A tyrosine stands out on the sheet of the target, a DUF1486 family protein: leucine, lysine and phenylalanine side chains of the starting binder, a 72-residue miniprotein, all gather around it.

Target sequence: MTDYAERVHEYYDAVDADRIDDLLDLFADDVVYDRPGQPPIEGKAELEAFYREGRPLEDGSHTVHDVLVDGSRAAVRGTFSGVQDGEDVEFGFADVHVFEDGRIAERYTYTDRDTV

Starting binder sequence: SDDETRDYQVLGVRTVELESGATVEIWLAKDIALLLPEDNGQKWFHVMDVTGMTPDEGFEAAEEEAEEVAAQ

Co-folded model of the target and the binder:
Amino acid sequence: MTDYAERVHEYYDAVDADRIDDLLDLFADDVVYDRPGQPPIEGKAELEAFYREGRPLEDGSHTVHDVLVDGSRAAVRGTFSGVQDGEDVEFGFADVHVFEDGRIAERYTYTDRDTV
Amino acid sequence: SDDETRDYQVLGVRTVELESGATVEIWLAKDIALLLPEDNGQKWFHVMDVTGMTPDEGFEAAEEEAEEVAAQ
């Protein structure tokens, strides 16, 4: 039985630790990641470029407050603290992770900040 | 961290289309409803306390709140 809450925590631990190879292994090859105000990221090659080079947030730490599990989907509500465009930022976010075969096949970020 | 996290199995998830044309996905749990509005590529979220409500009451309250938030 897959523990999707645990998988969600693995995502935030990996991204906060800058363990990009471990992070990418959590995703399906044909992943779609949709963010506010941005075109969707499609496929693992684009996702790798995003996390290694294109991500606008730096020195980040996610605090996960709530995890809501609906079958093979998990919604997360949390707070991000880090650096964006050279300035300290802190904002609330929600993420939806949709799993297929134990890997993240779809990811959606909800926040009032563009370019996250 | 696990120490501060609240894990829920949801009571239900509904998607509604609001008067504005926005859509909102509502994830209802025992104590909270997570509202995920989307309009023309803009995505944001809202959390509301539903402690003590039945699931029907929780969804009704969340749907009303979604209309107010989306009208902003």

That tyrosine is Tyr110. Elsewhere in the site, the binder's first strand pairs with the target's backbone from His65 to Val69, and binder Trp27 covers a patch around target Leu68. All structures and binding outcomes here are computed, and none is measured. Each step makes an edit to the reference, meaning the best design so far, and is judged against it.

## Step 1: Pro37→Phe

Pro37, in the binder's fourth strand, only grazes target Tyr110. Following Pro37→Phe, the target is predicted to be bound better than by the reference, and the edit is carried forward.

The phenylalanine also makes little contact with Tyr110. The gains appear in the binder's fifth strand, where Trp44 now meets target Arg113, and Phe45 reaches target Thr111 and Asp112. Proline restricts the backbone and lacks an amide hydrogen, so removing it may let these strands settle against the target.

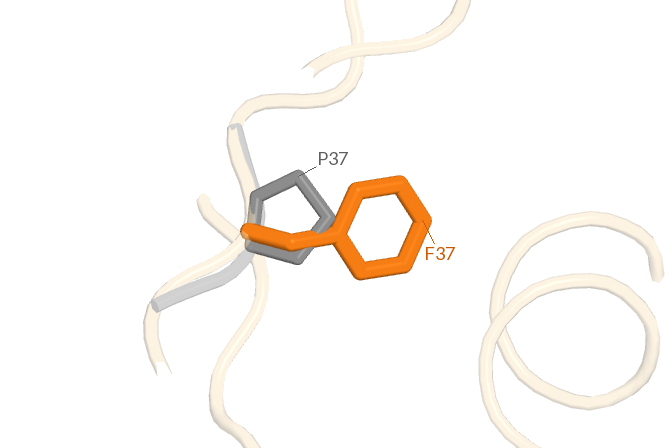
Pro37→Phe, with the old side chain in gray and the new in orange; target residues, blue in close-ups, are too distant to appear here. These views use one predicted model apiece and draw its polar contacts as dashes; the text counts only contacts that most of the models share.

## Step 2: Phe45→Lys

Binder Phe45 lies against target Arg77, Gly92, Phe93, Ala94 and the stretch from Tyr110 to Asp112. Modelling Phe45→Lys suggests unchanged binding to the target, so the reference stays.

Lysine gives up Arg77 and Thr111, including a backbone hydrogen bond to the latter, but forms a salt bridge with Asp112. Its hydrocarbon stem and charged tip together probably compensate for the ring.

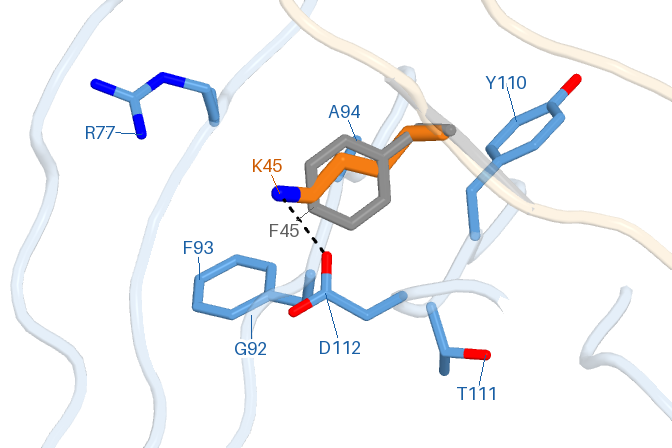
Phe45→Lys among target Arg77, Gly92, Phe93, Ala94, Tyr110, Thr111 and Asp112.

## Step 3: Val13→Ile

Val13, in the binder's second strand, rests on target Asp70. Should Val13→Ile be adopted, the target is expected to be held equally tightly. Isoleucine meets the same aspartate, and its extra carbon finds no new partner. Valine remains.

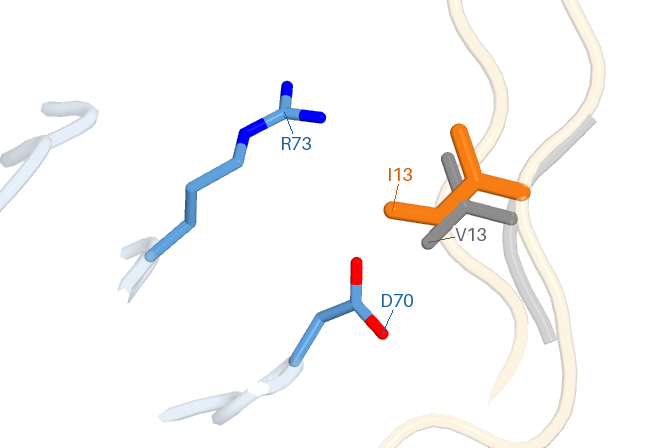
Val13→Ile beside target Asp70 and Arg73.

## Step 4: Thr5→Asp

Thr5, in the binder's opening loop, touches target His9 and Val64 and hydrogen-bonds to the Val64 backbone. The binder is altered by Thr5→Asp, and its predicted grip is kept as it was.

Aspartate loses the hydrogen bond and merely brushes His9, Val64 and His65, which suggests that the threonine's contacts contribute little. The edit is set aside.

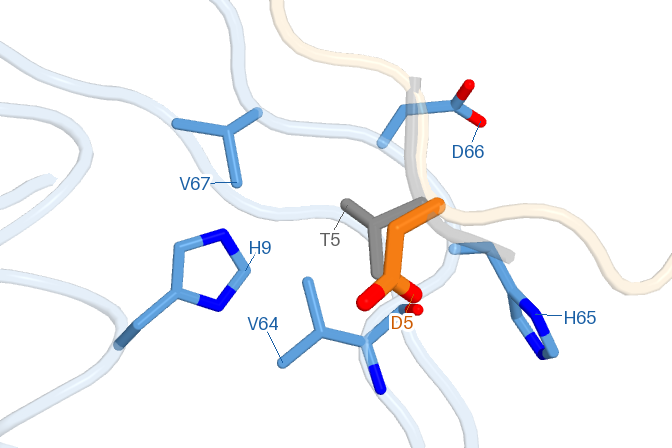
Thr5→Asp with target His9 and the stretch from Val64 to Val67.

## Step 5: Phe37→Leu

Binder Phe37 has only glancing contact with target Tyr110. For Phe37→Leu, the computed consequence is that binding holds. Leucine is just as peripheral, which supports the idea that the earlier gain comes from losing proline and needs no aromatic ring. The reference keeps phenylalanine.

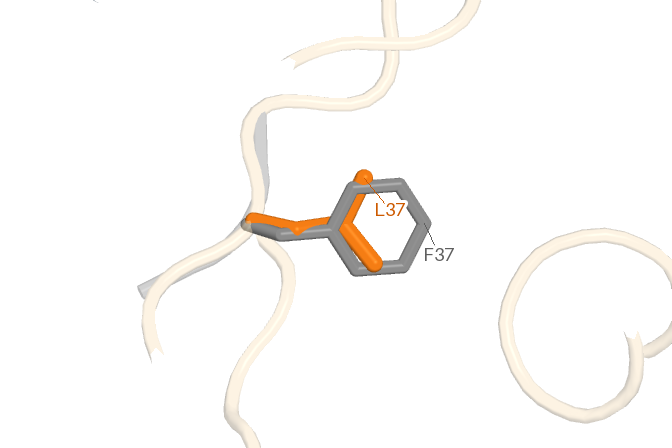
Phe37→Leu, with no target residue near enough to show.

## Step 6: Trp44→Val

Binder Trp44 leans on Arg113 in a target loop. Following Trp44→Val, the target is predicted to be bound as well as by the reference.

Valine scarcely reaches target Tyr110, Thr111 or Arg113. The tryptophan's contact thus seems dispensable, and is unlikely by itself to explain the gain in step 1. The reference is unchanged.

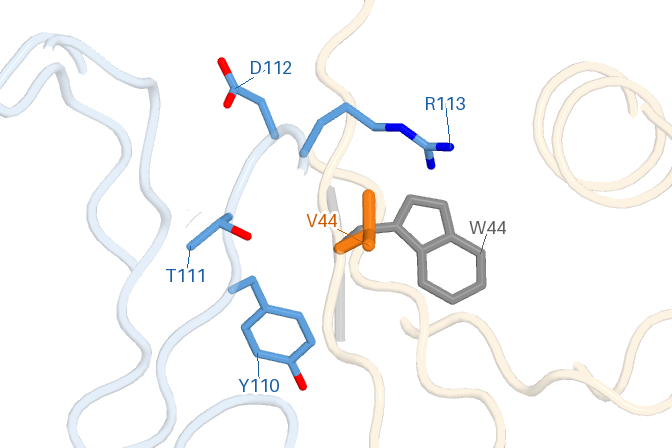
Trp44→Val near target Tyr110, Thr111, Asp112 and Arg113.

## Step 7: Lys43→Ser

Lys43, in the binder's fifth strand, forms a salt bridge with target Asp34, lies against Tyr110 and hydrogen-bonds through its backbone to Thr111. Modelling Lys43→Ser suggests unchanged binding, and lysine stays.

Serine loses the salt bridge, keeps the Tyr110 and Thr111 interactions, and touches target Pro36. The backbone pairing may matter more here than the charge.

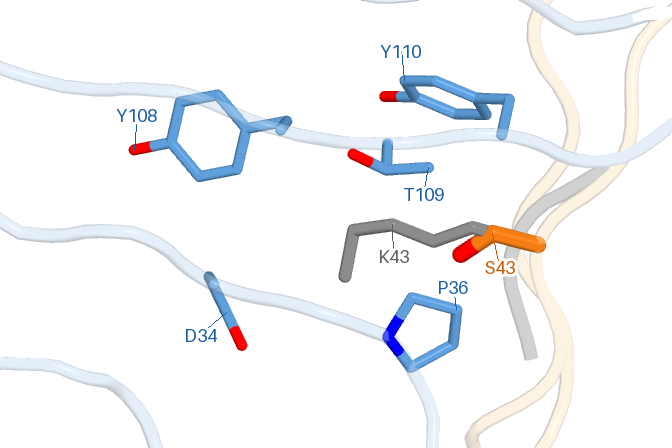
Lys43→Ser with target Asp34, Pro36, Tyr108, Thr109 and Tyr110.

## Step 8: Trp44→Asp

This edit puts a negative charge where binder Trp44 meets target Arg113. Should Trp44→Asp be adopted, the target is expected to be held just as tightly.

Aspartate keeps the contact and forms a salt bridge with the arginine. Charged groups must shed water to pair, a cost that may cancel the attraction. Tryptophan is retained.

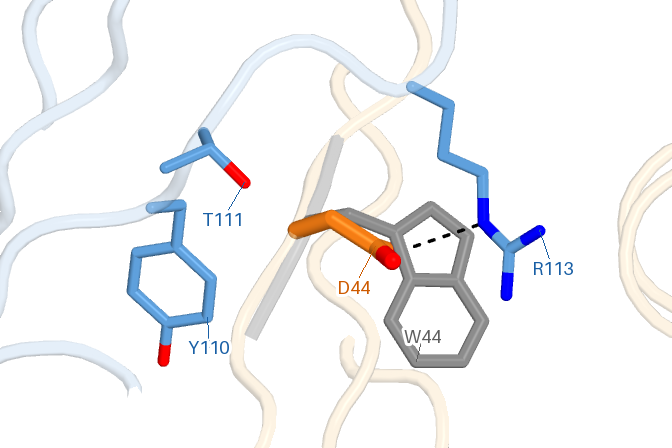
Trp44→Asp beside target Tyr110, Thr111 and Arg113.

## Step 9: His46→Arg

His46, also in the binder's fifth strand, has no lasting contact with the target. Altering the binder by His46→Arg leaves its modelled grip as it was. The longer arginine just reaches target Arg113, apparently too lightly for the like charges to matter. Histidine stays.

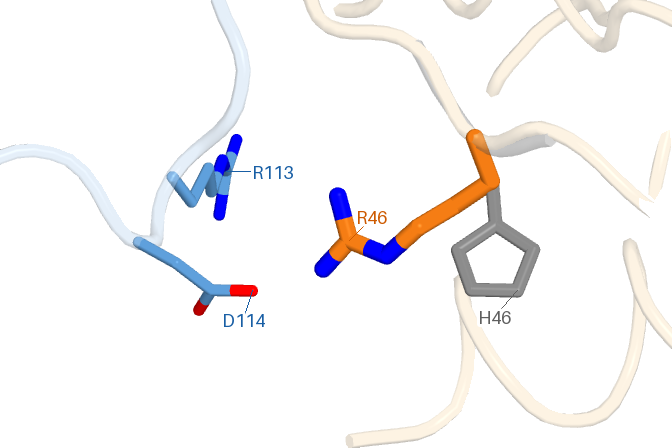
His46→Arg near target Arg113 and Asp114.

## Step 10: Asp3→Glu

Asp3, in the binder's opening loop, sits against target Thr63. For Asp3→Glu, the prediction is that binding holds. Glutamate finds no stable partner, so the Thr63 contact is probably worth little. The edit is not kept.

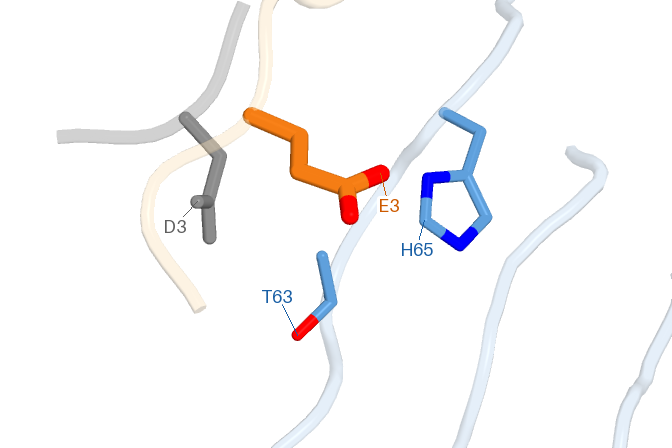
Asp3→Glu with target Thr63 and His65.

## Step 11: Phe37→Met

Binder Phe37, at the fringe of target Tyr110, is exchanged for a flexible side chain. Following Phe37→Met, the target is predicted to be bound as well as by the reference, which stands.

Methionine likewise only skims Tyr110. With phenylalanine, leucine and methionine behaving alike, the absence of proline remains the simplest explanation.

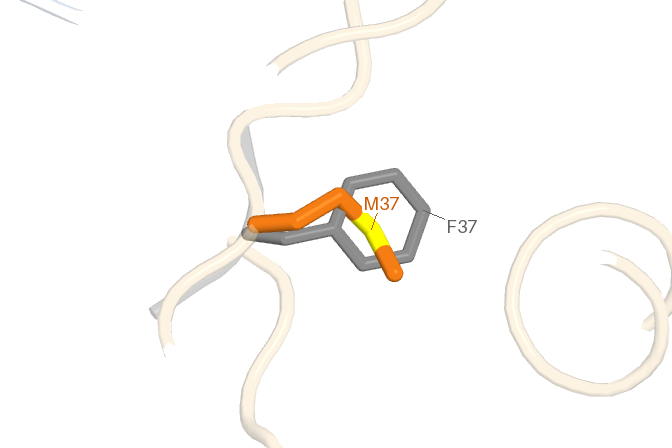
Phe37→Met, with no target residue within drawing distance.

## Step 12: Asp7→Tyr

Asp7, in the binder's first strand, makes faint contact with target Ala5, His9 and Val67. Modelling Asp7→Tyr suggests better binding to the target, and this design becomes the reference.

Tyrosine fits against target Met1, Ala5, His9 and Val67 and hydrogen-bonds to His9. Its ring probably fills a largely nonpolar space between the target's helix and strand that a short, charged aspartate cannot use. The gain comes despite changes elsewhere: binder Tyr8 and Val13 ease away from target Asp66 and Asp70 respectively, and binder Glu38 approaches the like charge of target Asp34.

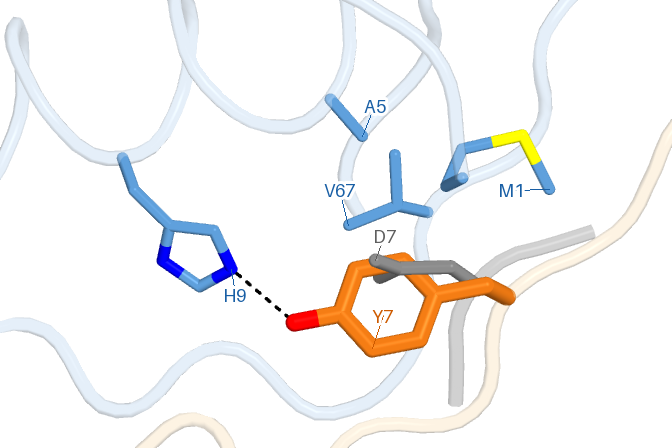
Asp7→Tyr with target Met1, Ala5, His9 and Val67.

## Step 13: Glu4→Asp

Glu4, in the binder's opening loop, hardly reaches target His65. Should Glu4→Asp be adopted, the target is expected to be held equally tightly. The shorter acid has the same charge and the same marginal contact, so the target presumably sees little difference. Glutamate remains.

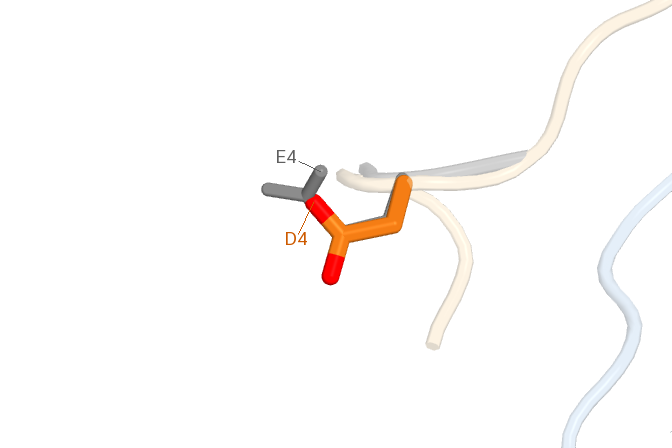
Glu4→Asp, with no target residue close enough to appear.

## Step 14: Phe45→Val

Binder Phe45 spans target Arg77, Gly92 to Ala94, and Tyr110 to Asp112. The binder is altered by Phe45→Val, and its predicted grip stays the same.

Valine keeps Phe93, Ala94, Tyr110 and Thr111 but loses the rest. Meanwhile binder Ala29 and Leu34 meet target Leu68, and binder Val13 regains target Asp70, so a small resettling may offset the loss. The reference keeps phenylalanine.

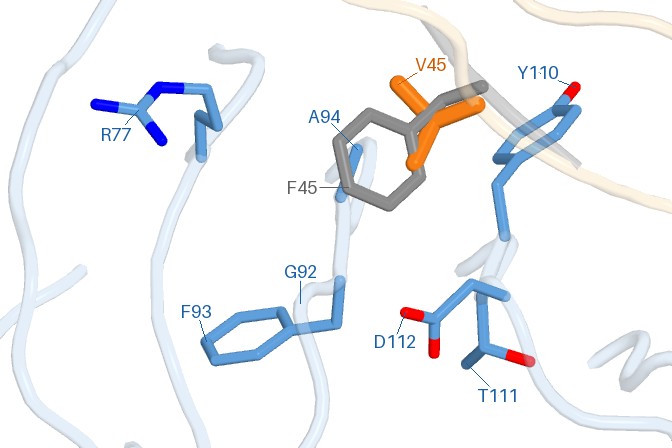
Phe45→Val among target Arg77, Gly92, Phe93, Ala94, Tyr110, Thr111 and Asp112.

## Step 15: Leu36→Tyr

Leu36, in the binder's fourth strand, presses against target Tyr110. For Leu36→Tyr, the computed consequence is that binding worsens, and the edit is dropped.

Tyrosine keeps Tyr110, adds target Ala75, Ala94 and Val96, and hydrogen-bonds to the backbone of Val76 and Asp95. Binder Val13, Ala29 and Leu34 also gain contacts. None of this explains the decline. One possibility is that burying a bulky ring and its hydroxyl costs more than the new interactions return.

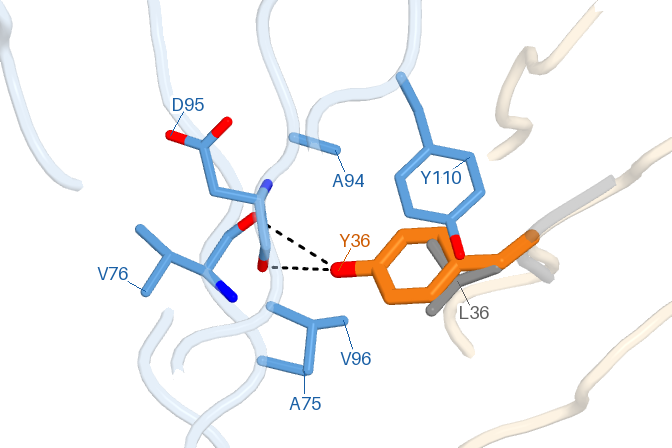
Leu36→Tyr with target Ala75, Val76, Ala94, Asp95, Val96 and Tyr110.

## Step 16: Tyr8→Arg

Tyr8, in the binder's first strand, lies on target Leu68 and shares backbone hydrogen bonds with Val67 and Val69. Following Tyr8→Arg, the target is predicted to be bound worse than by the reference, so tyrosine stays.

Arginine still touches Leu68 and forms a salt bridge with target Asp66, but the backbone bond to Val69 disappears. Binder Arg6 loses its own bridge to Asp66, though it also escapes the like charge of target Arg77. The edit seems to trade one salt bridge for another while weakening the strand pairing, and added contacts at binder Thr5 and Val13 do not make up for it.

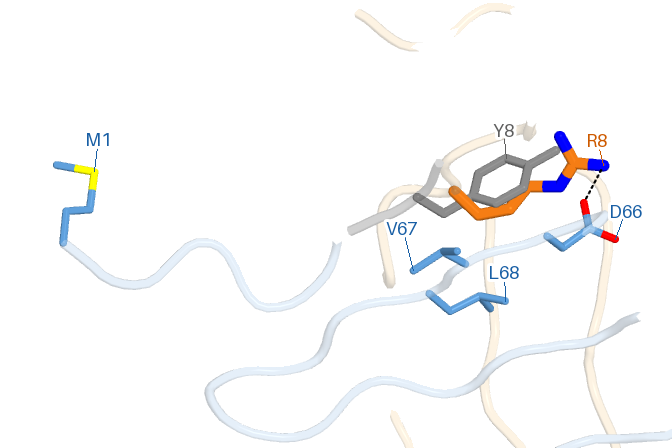
Tyr8→Arg beside target Met1, Asp66, Val67 and Leu68.

## Step 17: Val13→Ile

With Tyr7 now in the binder, its Val13 only brushes target Asp70 and Arg73. Modelling Val13→Ile in this setting suggests unchanged binding. Isoleucine restores firm contact with Asp70, which appears to count for little. Valine is kept.

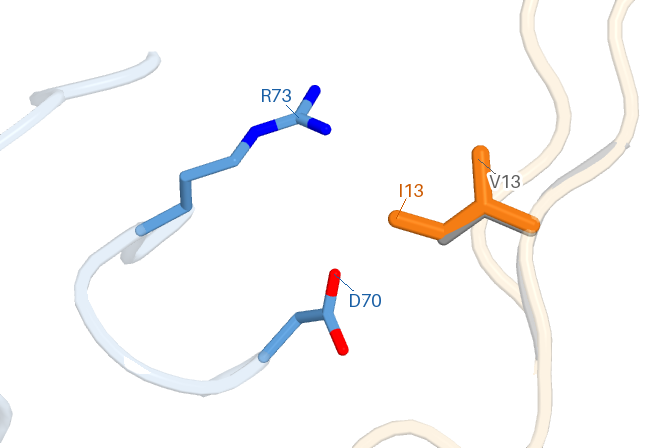
Val13→Ile near target Asp70 and Arg73.

## Step 18: Leu36→Val

Binder Leu36, resting on target Tyr110, is replaced by a smaller nonpolar residue. Should Leu36→Val be adopted, the target is expected to be held equally tightly, and the reference stands.

Valine preserves the Tyr110 contact, while binder Leu34 gains target Ala94 and binder Val13 gains target Asp70. Taken with step 15, this suggests that the position accepts a smaller aliphatic side chain more readily than a larger, polar-tipped one.

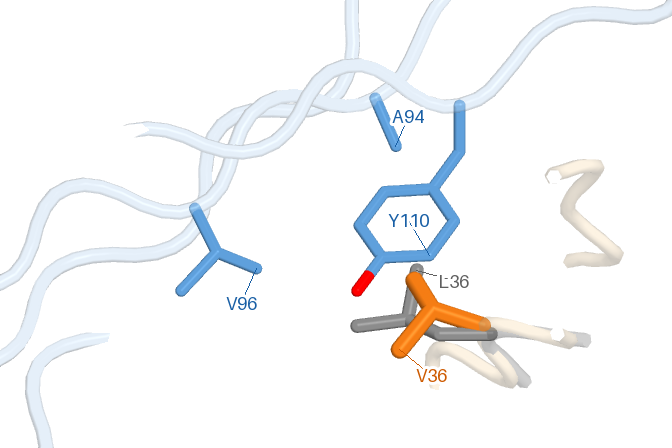
Leu36→Val with target Ala94, Val96 and Tyr110.

## What this target wants

The best design carries Pro37→Phe + Asp7→Tyr. It is predicted to bind far better than the starting binder, and its interface is modelled with confidence.

Final binder sequence: SDDETRYYQVLGVRTVELESGATVEIWLAKDIALLLFEDNGQKWFHVMDVTGMTPDEGFEAAEEEAEEVAAQ

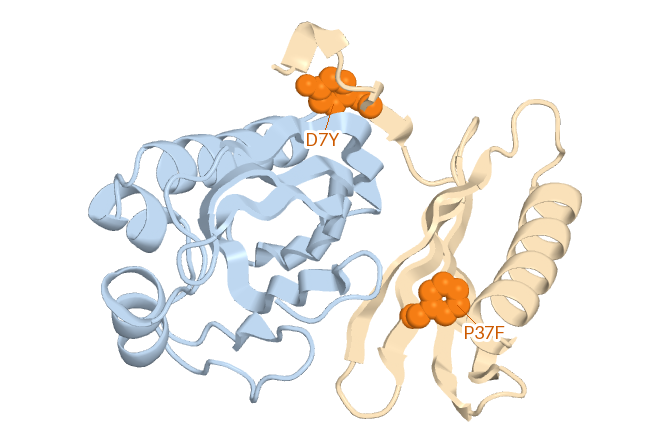
The final complex, with the target in pale blue, the binder in pale orange, and the side chains from Pro37→Phe + Asp7→Tyr as orange spheres.

The predictions favor intact backbone pairing of binder Arg6, Tyr8 and Val10 with target His65, Val67 and Val69. Along this stretch they prefer tyrosine at position 7, reaching the target's helix at Ala5 and His9, and tyrosine over arginine at position 8. Binder Trp27 and Ile32 also cover target Leu68, and binder Glu25 pairs with target Arg73, although no edit tests their importance.

Around target Tyr110, the predictions favor a modest aliphatic side chain, leucine or valine, at binder position 36, and phenylalanine, leucine or methionine at 37. Position 45 makes broad contact yet accepts lysine or valine in place of phenylalanine. The edits tried at binder positions 3, 4, 5, 13, 43, 44 and 46 make little predicted difference.

The choices to avoid in the binder are aspartate at 7, arginine at 8, tyrosine at 36 and proline at 37. Added salt bridges bring no predicted gain here; the computed preference is for well-paired strands and side chains that fit the nonpolar surface beside them.